Student: What surface of the target does the binder cover?

Tutor: A mostly helical patch of MgrA, an HTH-type transcriptional regulator, where hydrophobic side chains lie among polar and charged ones. All structures and binding effects here are computed by a model, not measured.

Student: The target is: MTVDDTISMRLRRAYLTMHRAAQAHFAEFGVTVDQYVLLSVLADAEGIIQTELSERMSSDANTIGAMLRLLEQKQLVRREASETDRRAQRVYLTTIGKRLQKKLVRHSSQIHQTLEAALTPRKKQTLMKGLEEITQALQ

The starting nanobody, numbered sequentially along its chain, is: QVQLQESGGGLVQPGGSLRLSCAASGSILSFDVLGWYRQAPGKQRELVAAIDSGSGTYYADSVKGRFTISRDNAKNTVYLQMNSLKPEDTAVYYCTALSFAGNIKYWGQGTQVTVSS

Predicted complex (target, then binder):
């Protein structure tokens, strides 16, 4: 059995292929897929502390920091010093950021429609079950 | 695994220009953020410039108007055009490629830039 035939490498290939297609799709709106995910987390939790944002995104401070600077330059997010901890920064969507996030949510359904069209309902059901079992086995 | 290799550093007079290149061993289209960091002797590494696949750019205040980051997807290369160089720009410059998917970070080995009379 080669590395390319493993479940883990097949998952990696499928995910990265979907991610690349989504990146091209969101580029028309001037953001990356992961920037869209970050904006969506902020829509749920405005004022989140930057370190908590990193944890929720399962990412590190350097990556989140670079991402936030790019989003600030686009005027989609802003940061404020926390009133309770001057070293902590709270992250908010701007008015432009809120509008864009809502537009991106509607647009993201196209990726899901493509995935739905690629599989019969039976194959989708089997795949979803298998993915859930893999997740539970590794917890 | 992607390897990043910087080139284009060297010794230059104040007011001069350099163009740094960062060649990737694979496609740079798979990364969310491409960037340049620098580290001067005895100082912490700082982000100088970043570019994303959505054409967004970021520049540190100390380099705005003087430095330009760009990418050539066909050549899998990221560039940093550095104009009006100052002695304060003296540092080792590192290319980075970051991806949220899988928490992937790659760093180059660095290239020395020295701005001196």
């Amino acid at each position: 059995m080669t590395v390319d035939d493993t479940i883990s490498m097949r998952l990696r290939r499928a995910y990265l292929t979907m991610h690349r297609a989504a990146q091209a799709h969101f580029a028309e709106f001037g953001v990356t897929v992961d920037q869209y995910v970050l904006l969506s987390v902020l829509a749920d939790a405005e004022g989140i502390i930057q370190t908590e944002l990193s944890e929720r995104m399962s990412s590190d401070a350097n990556t989140i920091g670079a991402m936030l600077r790019l989003l600030e330059q686009k005027q989609l997010v802003r940061r404020e010093a926390s009133e309770t901890d001057r070293r902590a920064q709270r992250v908010y969507l701007t008015t432009i950021g809120k509008r864009l996030q809502k537009k991106l949510v509607r647009h993201s359904s196209q990726i899901h429609q493509t995935l739905e069209a690629a599989l019969t309902p039976r194959k989708k059901q089997t795949l979803m079950k298998g993915l859930e079992e893999i997740t539970q086995a590794l917890q | 695994q992607v390897q990043l290799q910087e080139s284009g550093g060297g010794l230059v007079q104040p007011g001069g220009s350099l163009r740094l290149s960062c060649a990737a061993s694979g496609s740079i289209l798979s990364f969310d953020v491409l960037g340049w960091y620098r580290q001067a002797p005895g100082k912490q590494r700082e982000l100088v410039a970043a570019i994303d696949s959505g054409s967004g750019t970021y520049y540190a205040d100390s380099v705005k108007g003087r430095f330009t980051i760009s990418r050539d997807n066909a050549k899998n290369t990221v560039y940093l055009q550095m104009n009006s160089l100052k002695p304060e720009d003296t540092a080792v410059y590192y290319c980075t490629a970051l991806s949220f998917a899988g928490n992937i970070k790659y760093w180059g080995q660095g290239t020395q830039v020295t701005v001196s009379s």

What does the first candidate, D32S/Y58E, do?

Tutor: It is predicted to destabilize the complex. Binder D32, in CDR1, hydrogen-bonds to target Q23, and Y58, in CDR2, lies against target R69 and L70. Losing either interaction could matter, but the candidate has no reliable pose to examine. The starting design remains the incumbent.

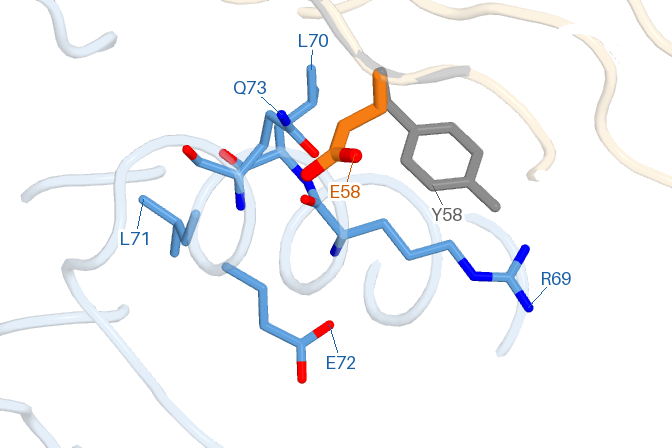
Y58E overlaid on the earlier pose near target R69 and L70, with the old side chain gray, the new one orange and target residues blue. Each close-up shows one of several predicted models, with close polar atoms joined by dashes; the text follows the consensus of the predictions, so the two can differ.

Student: What about S53A/G56A/L98S/A101K?

Tutor: Predicted affinity decreases. The first three positions only graze the target, while A101, in CDR3, rests on target Y15. A long, charged lysine may suit that spot poorly, though four swaps and an uncertain pose leave the cause open.

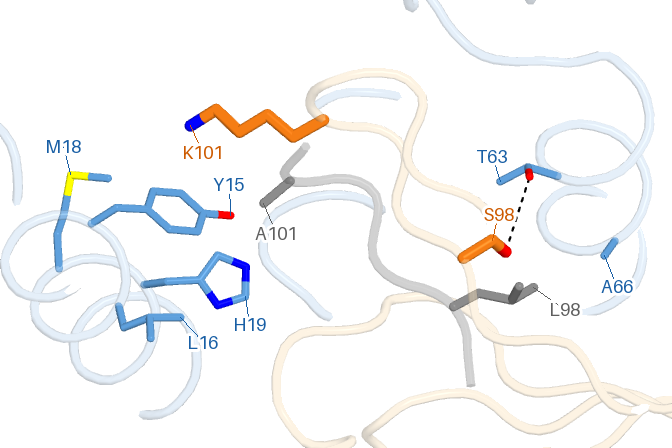
A101K and L98S with target Y15, H19, T63 and A66.

Student: And D32T/D52G/S53Y/G54S?

Tutor: This too is predicted to destabilize the complex, and the model cannot place it confidently. Besides altering D32, it removes CDR2's D52, which hydrogen-bonds to target Q35 and forms a salt bridge with target K74. Glycine has no side chain to do either, a plausible cost.

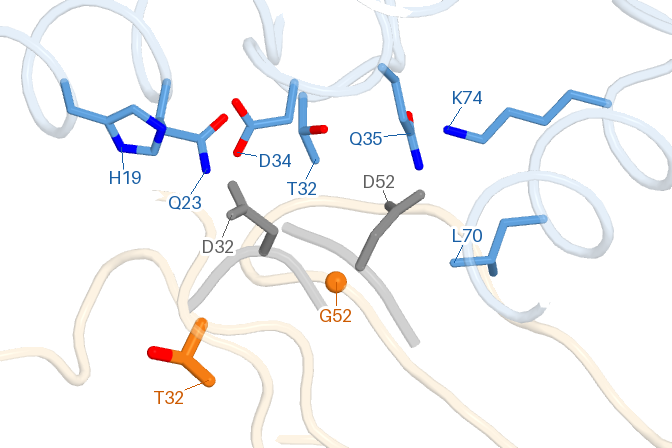
D52G and D32T overlaid on the earlier pose, with target Q23, T32, Q35 and K74.

Student: How does A101P/I104T fare?

Tutor: Predicted affinity increases, making this the incumbent. Proline keeps alanine's contact with target Y15, and binder D32 gains one with target T32. Neither residue at 104 touches the target consistently. Proline may stiffen CDR3 while offering its ring to the tyrosine, but the two swaps cannot be credited separately.

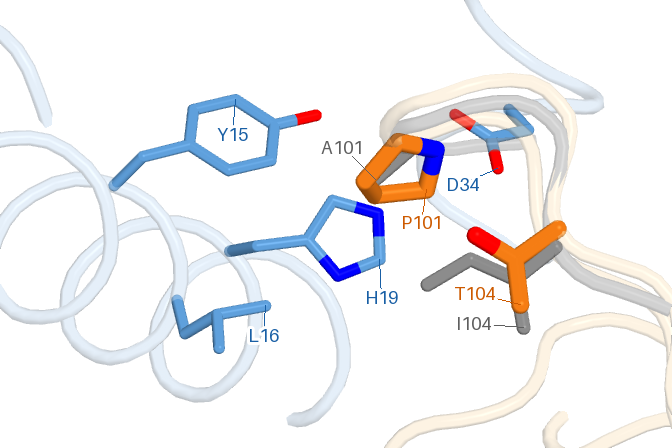
A101P and I104T with target Y15, L16 and H19.

Student: What happens with V33I/S55G?

Tutor: Predicted affinity is essentially unchanged, so the incumbent stays. In CDR1, valine contacts target L70, and the larger isoleucine also reaches A66 and M67. Binder position 55 has no lasting contact either way. The extra packing brings no net gain here.

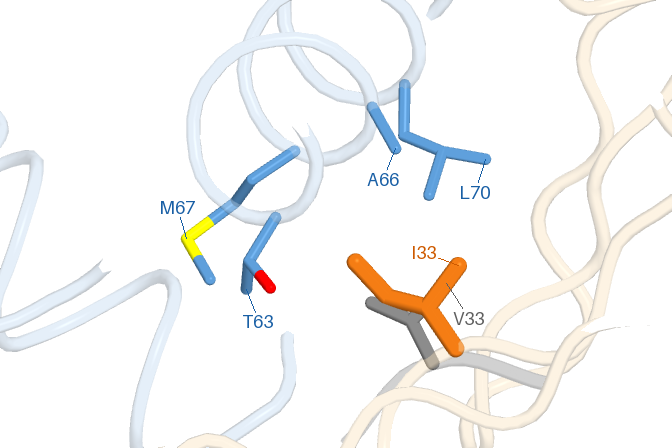
V33I beside target A66, M67 and L70.

Student: Suppose we take P101D/K105V?

Tutor: That is predicted to destabilize the complex severely. It puts a charge where proline meets target Y15 and removes the salt bridge from CDR3's K105 to target D60. Either could contribute, and no dependable pose emerges.

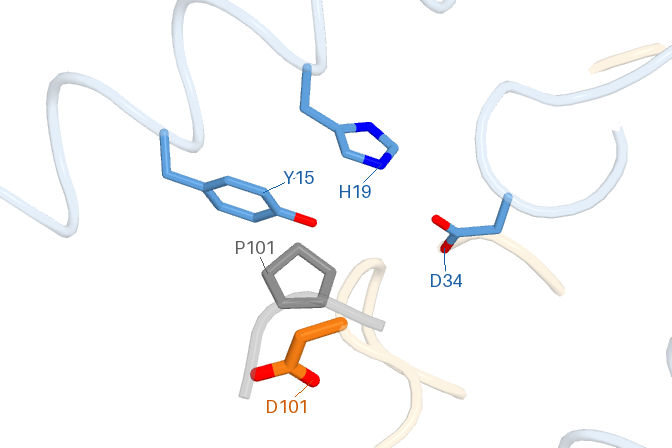
P101D with target Y15, H19 and D34.

Student: What about D32N/D52E/S53H/K105D?

Tutor: Predicted affinity decreases sharply, and again the pose is unresolved. In the incumbent's arrangement, K105D would turn attraction to target D60 into repulsion, while the acid paired with target K74 would be lengthened and the partner of target Q23 altered. No single swap can be blamed.

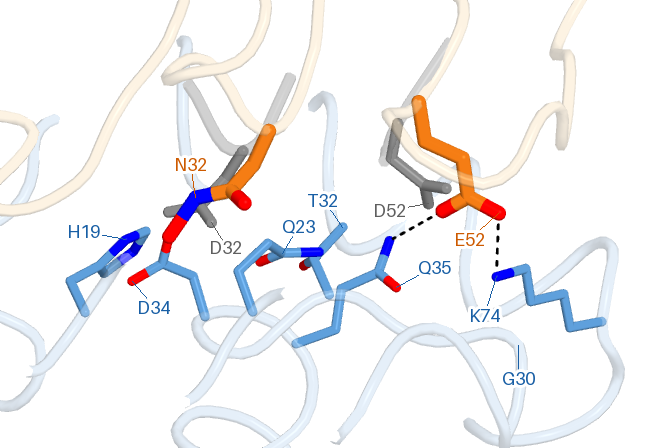
D32N and D52E with target Q23, T32, Q35 and K74.

Student: And S99D alone?

Tutor: It is predicted to destabilize the complex. This CDR3 serine brushes target D34, whereas aspartate makes no consistent contact, perhaps because the two acids repel. Binder N103 gains a backbone hydrogen bond with target S58 and contact with S59, evidently too little to compensate.

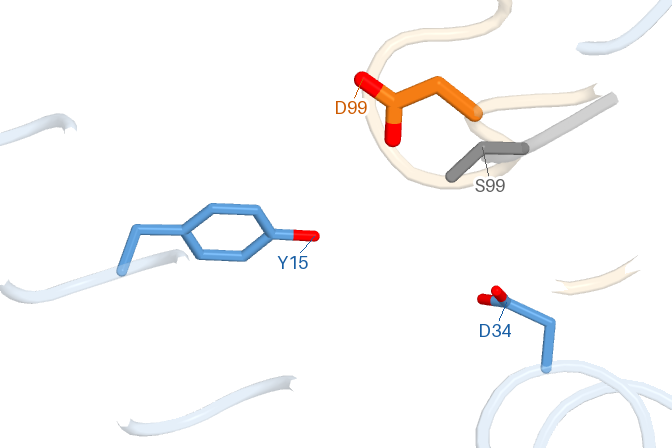
S99D with target Y15 and D34.

Student: What does V33K do?

Tutor: Predicted affinity decreases steeply, and no trustworthy pose remains. Binder position 33 faces target L70 and tolerates isoleucine, so the likely problem is forcing a charge into a hydrophobic contact.

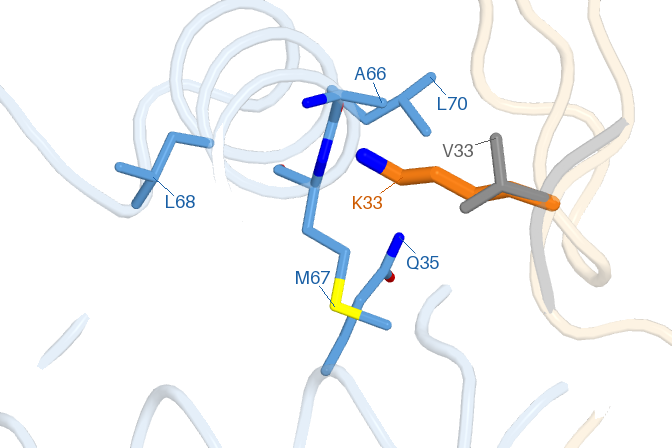
V33K overlaid on the earlier pose near target A66, M67 and L70.

Student: And F100G?

Tutor: It is predicted to stabilize the complex and becomes the incumbent. The CDR3 phenylalanine packs against target D34, M57, S59, T63, I64 and M67 and makes a backbone hydrogen bond with D34, while glycine keeps no stable contact. Elsewhere, binder P101 reaches target L16, and N103 hydrogen-bonds to the backbone of target S58. The lost contacts do not explain the gain; removing the ring may let the loop settle better.

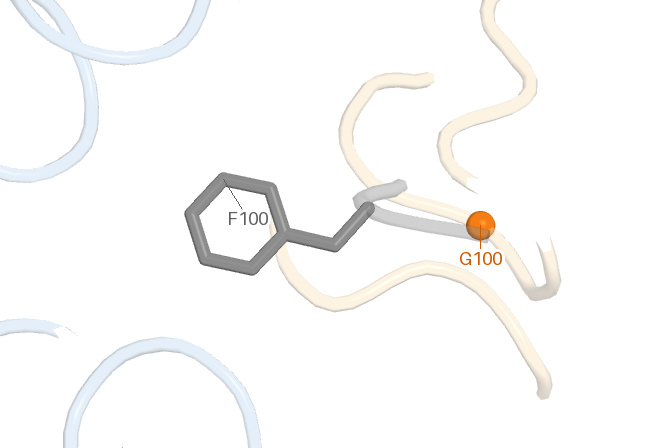
F100G, with the old binder overlaid on the new pose and no target residue near enough to draw.

Student: How about D32E/A50G/S53K/S99F?

Tutor: The complex is predicted to be strongly destabilized. At binder position 32, glutamate keeps the hydrogen bonds to target T32 and the D34 backbone but drops the one to Q23. In CDR2, G50 loosens alanine's contact with target L70, and K53 only skims T32. The incumbent's S99 hydrogen-bonds to target D34, and phenylalanine trades that for packing against D34, T63 and M67.

Binder L47 gains contact with target R69, but Y58 loses a hydrogen bond to that arginine and P101 leaves target Y15. Together, these losses probably outweigh the new packing.

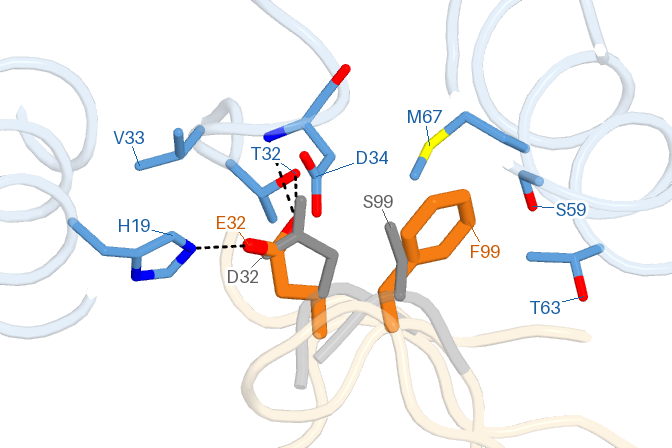
D32E and S99F with target T32, D34, T63 and M67.

Student: What comes of L29S/V33I/N103G/K105S?

Tutor: Predicted affinity increases, and all four swaps pass into the new incumbent. Binder I33 again spans target A66, M67 and L70. S105 exchanges the salt bridge with target D60 for a hydrogen bond to T63, G103 gives up the bond to target S58, and position 29 has no regular contact before or after. That salt bridge is therefore dispensable here. V33I brought no gain alongside S55G, so it cannot simply take the credit.

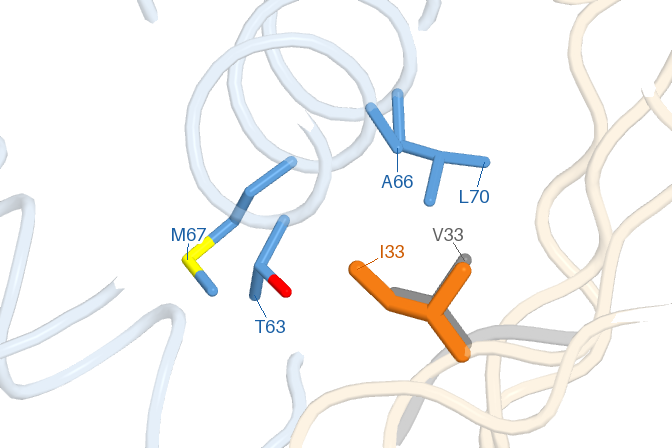
V33I with target T63, A66, M67 and L70.

Student: What about D32L?

Tutor: It is predicted to destabilize the complex. Binder D32 sits close to the like charge of target D34, yet hydrogen-bonds to Q23, T32 and the D34 backbone. Leucine removes both the repulsion and those bonds, merely resting on D34. Although binder S105 gains a bond to target D60, the aspartate's network appears to be worth more.

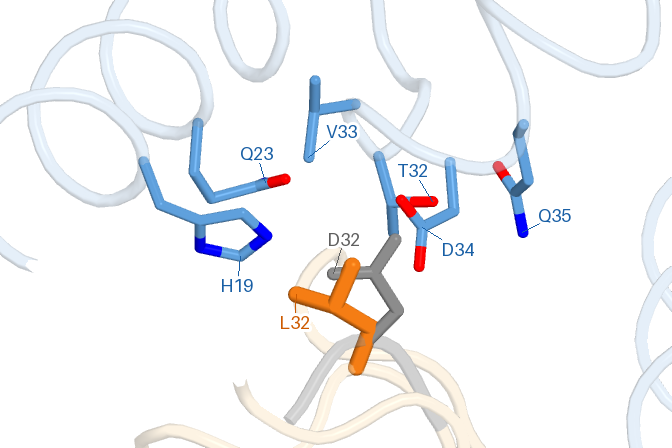
D32L among target Q23, T32 and D34.

Student: And D32R/T57I?

Tutor: Predicted affinity decreases. Arginine forms a salt bridge with target D34 but loses the aspartate's hydrogen bonds. Binder S105 switches from target T63 to D60, S99 loses its bond to target D34, and framework Y37 loses its bond to the backbone of target N62. In CDR2, position 57 just grazes target L70 and Q73 either way. One charge pair seems a poor exchange for that network.

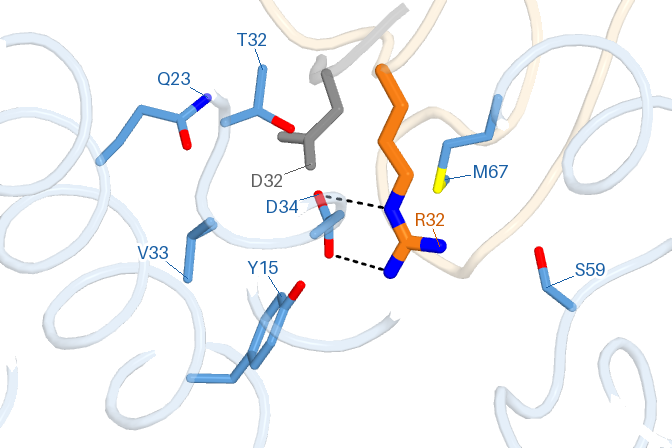
D32R with target Q23, T32 and D34.

Student: What does S30N do?

Tutor: Predicted affinity holds about level, and the incumbent stands. The CDR1 serine lightly touches target H19, while asparagine hydrogen-bonds to target R20. Such a bond may add little if it only replaces bonds to water.

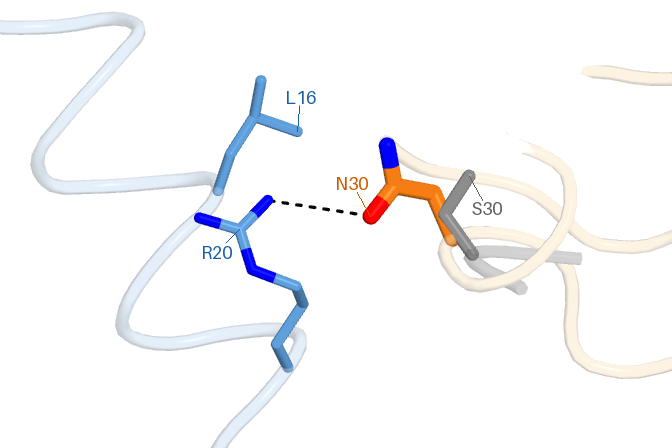
S30N near target L16 and R20.

Student: And S53Q/Y58D?

Tutor: This pair is predicted to destabilize the complex. Binder position 53 remains in faint contact with target Q23 and T32. D58 still touches target R69 and L70 and adds a salt bridge to R69. Tyrosine's broad ring may cover them better than a small acid, which would also fit the earlier Y58E candidate, but neither swap appears alone.

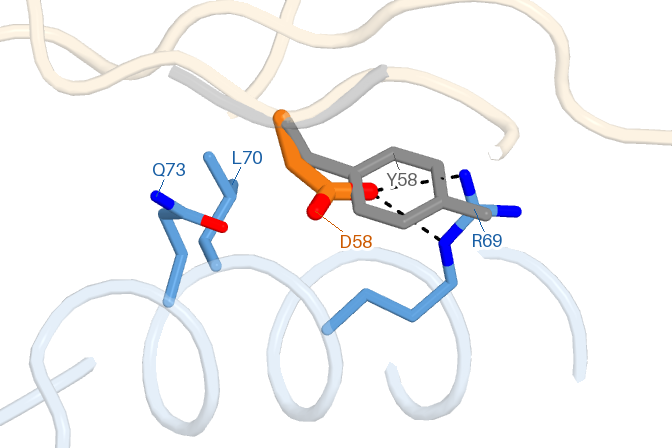
Y58D beside target R69, L70 and Q73.

Student: Which design comes out best overall?

Tutor: The one carrying L29S/V33I/F100G/A101P/N103G/I104T/K105S. Its predicted affinity is far above that of the start, with moderate confidence in the modelled interface.

Its sequence is: QVQLQESGGGLVQPGGSLRLSCAASGSISSFDILGWYRQAPGKQRELVAAIDSGSGTYYADSVKGRFTISRDNAKNTVYLQMNSLKPEDTAVYYCTALSGPGGTSYWGQGTQVTVSS

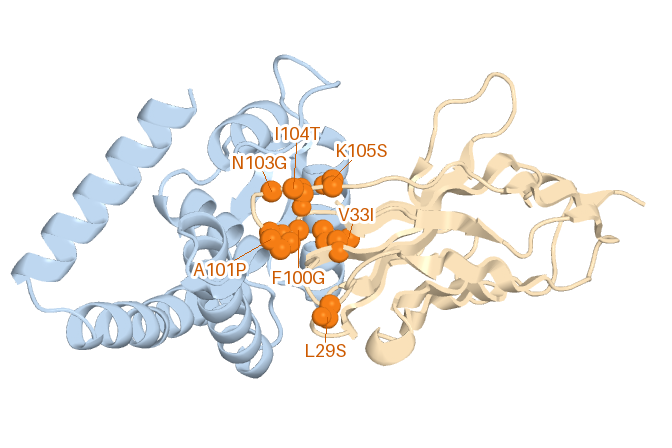
The final complex, with the target pale blue, the binder pale orange and side chains that differ from the start as orange spheres.

Student: So what does this target want from a binder?

Tutor: The predictions favor hydrophobic cover over target A66, M67 and L70: valine or isoleucine at binder position 33, supported by L47, A50 and the ring of Y58. Beside that, they favor short polar side chains, with binder D32 bonding to target Q23, T32 and the D34 backbone, D52 to Q35 and K74, and S99 to D34.

In CDR3, the clearest preference is glycine over phenylalanine at 100. The favored design also sets P101 against target Y15 and S105 against target T63, though both arrive with other swaps. Its framework contributes too, with Y37 and W107 meeting target N62.

The predictions argue against lysine at binder position 33, aspartate at 99 and giving up D32's hydrogen bonds. More tentatively, they disfavor charges at 101 and acids at 58. Added packing or a new salt bridge can come with lower predicted affinity, so weigh each against what it displaces.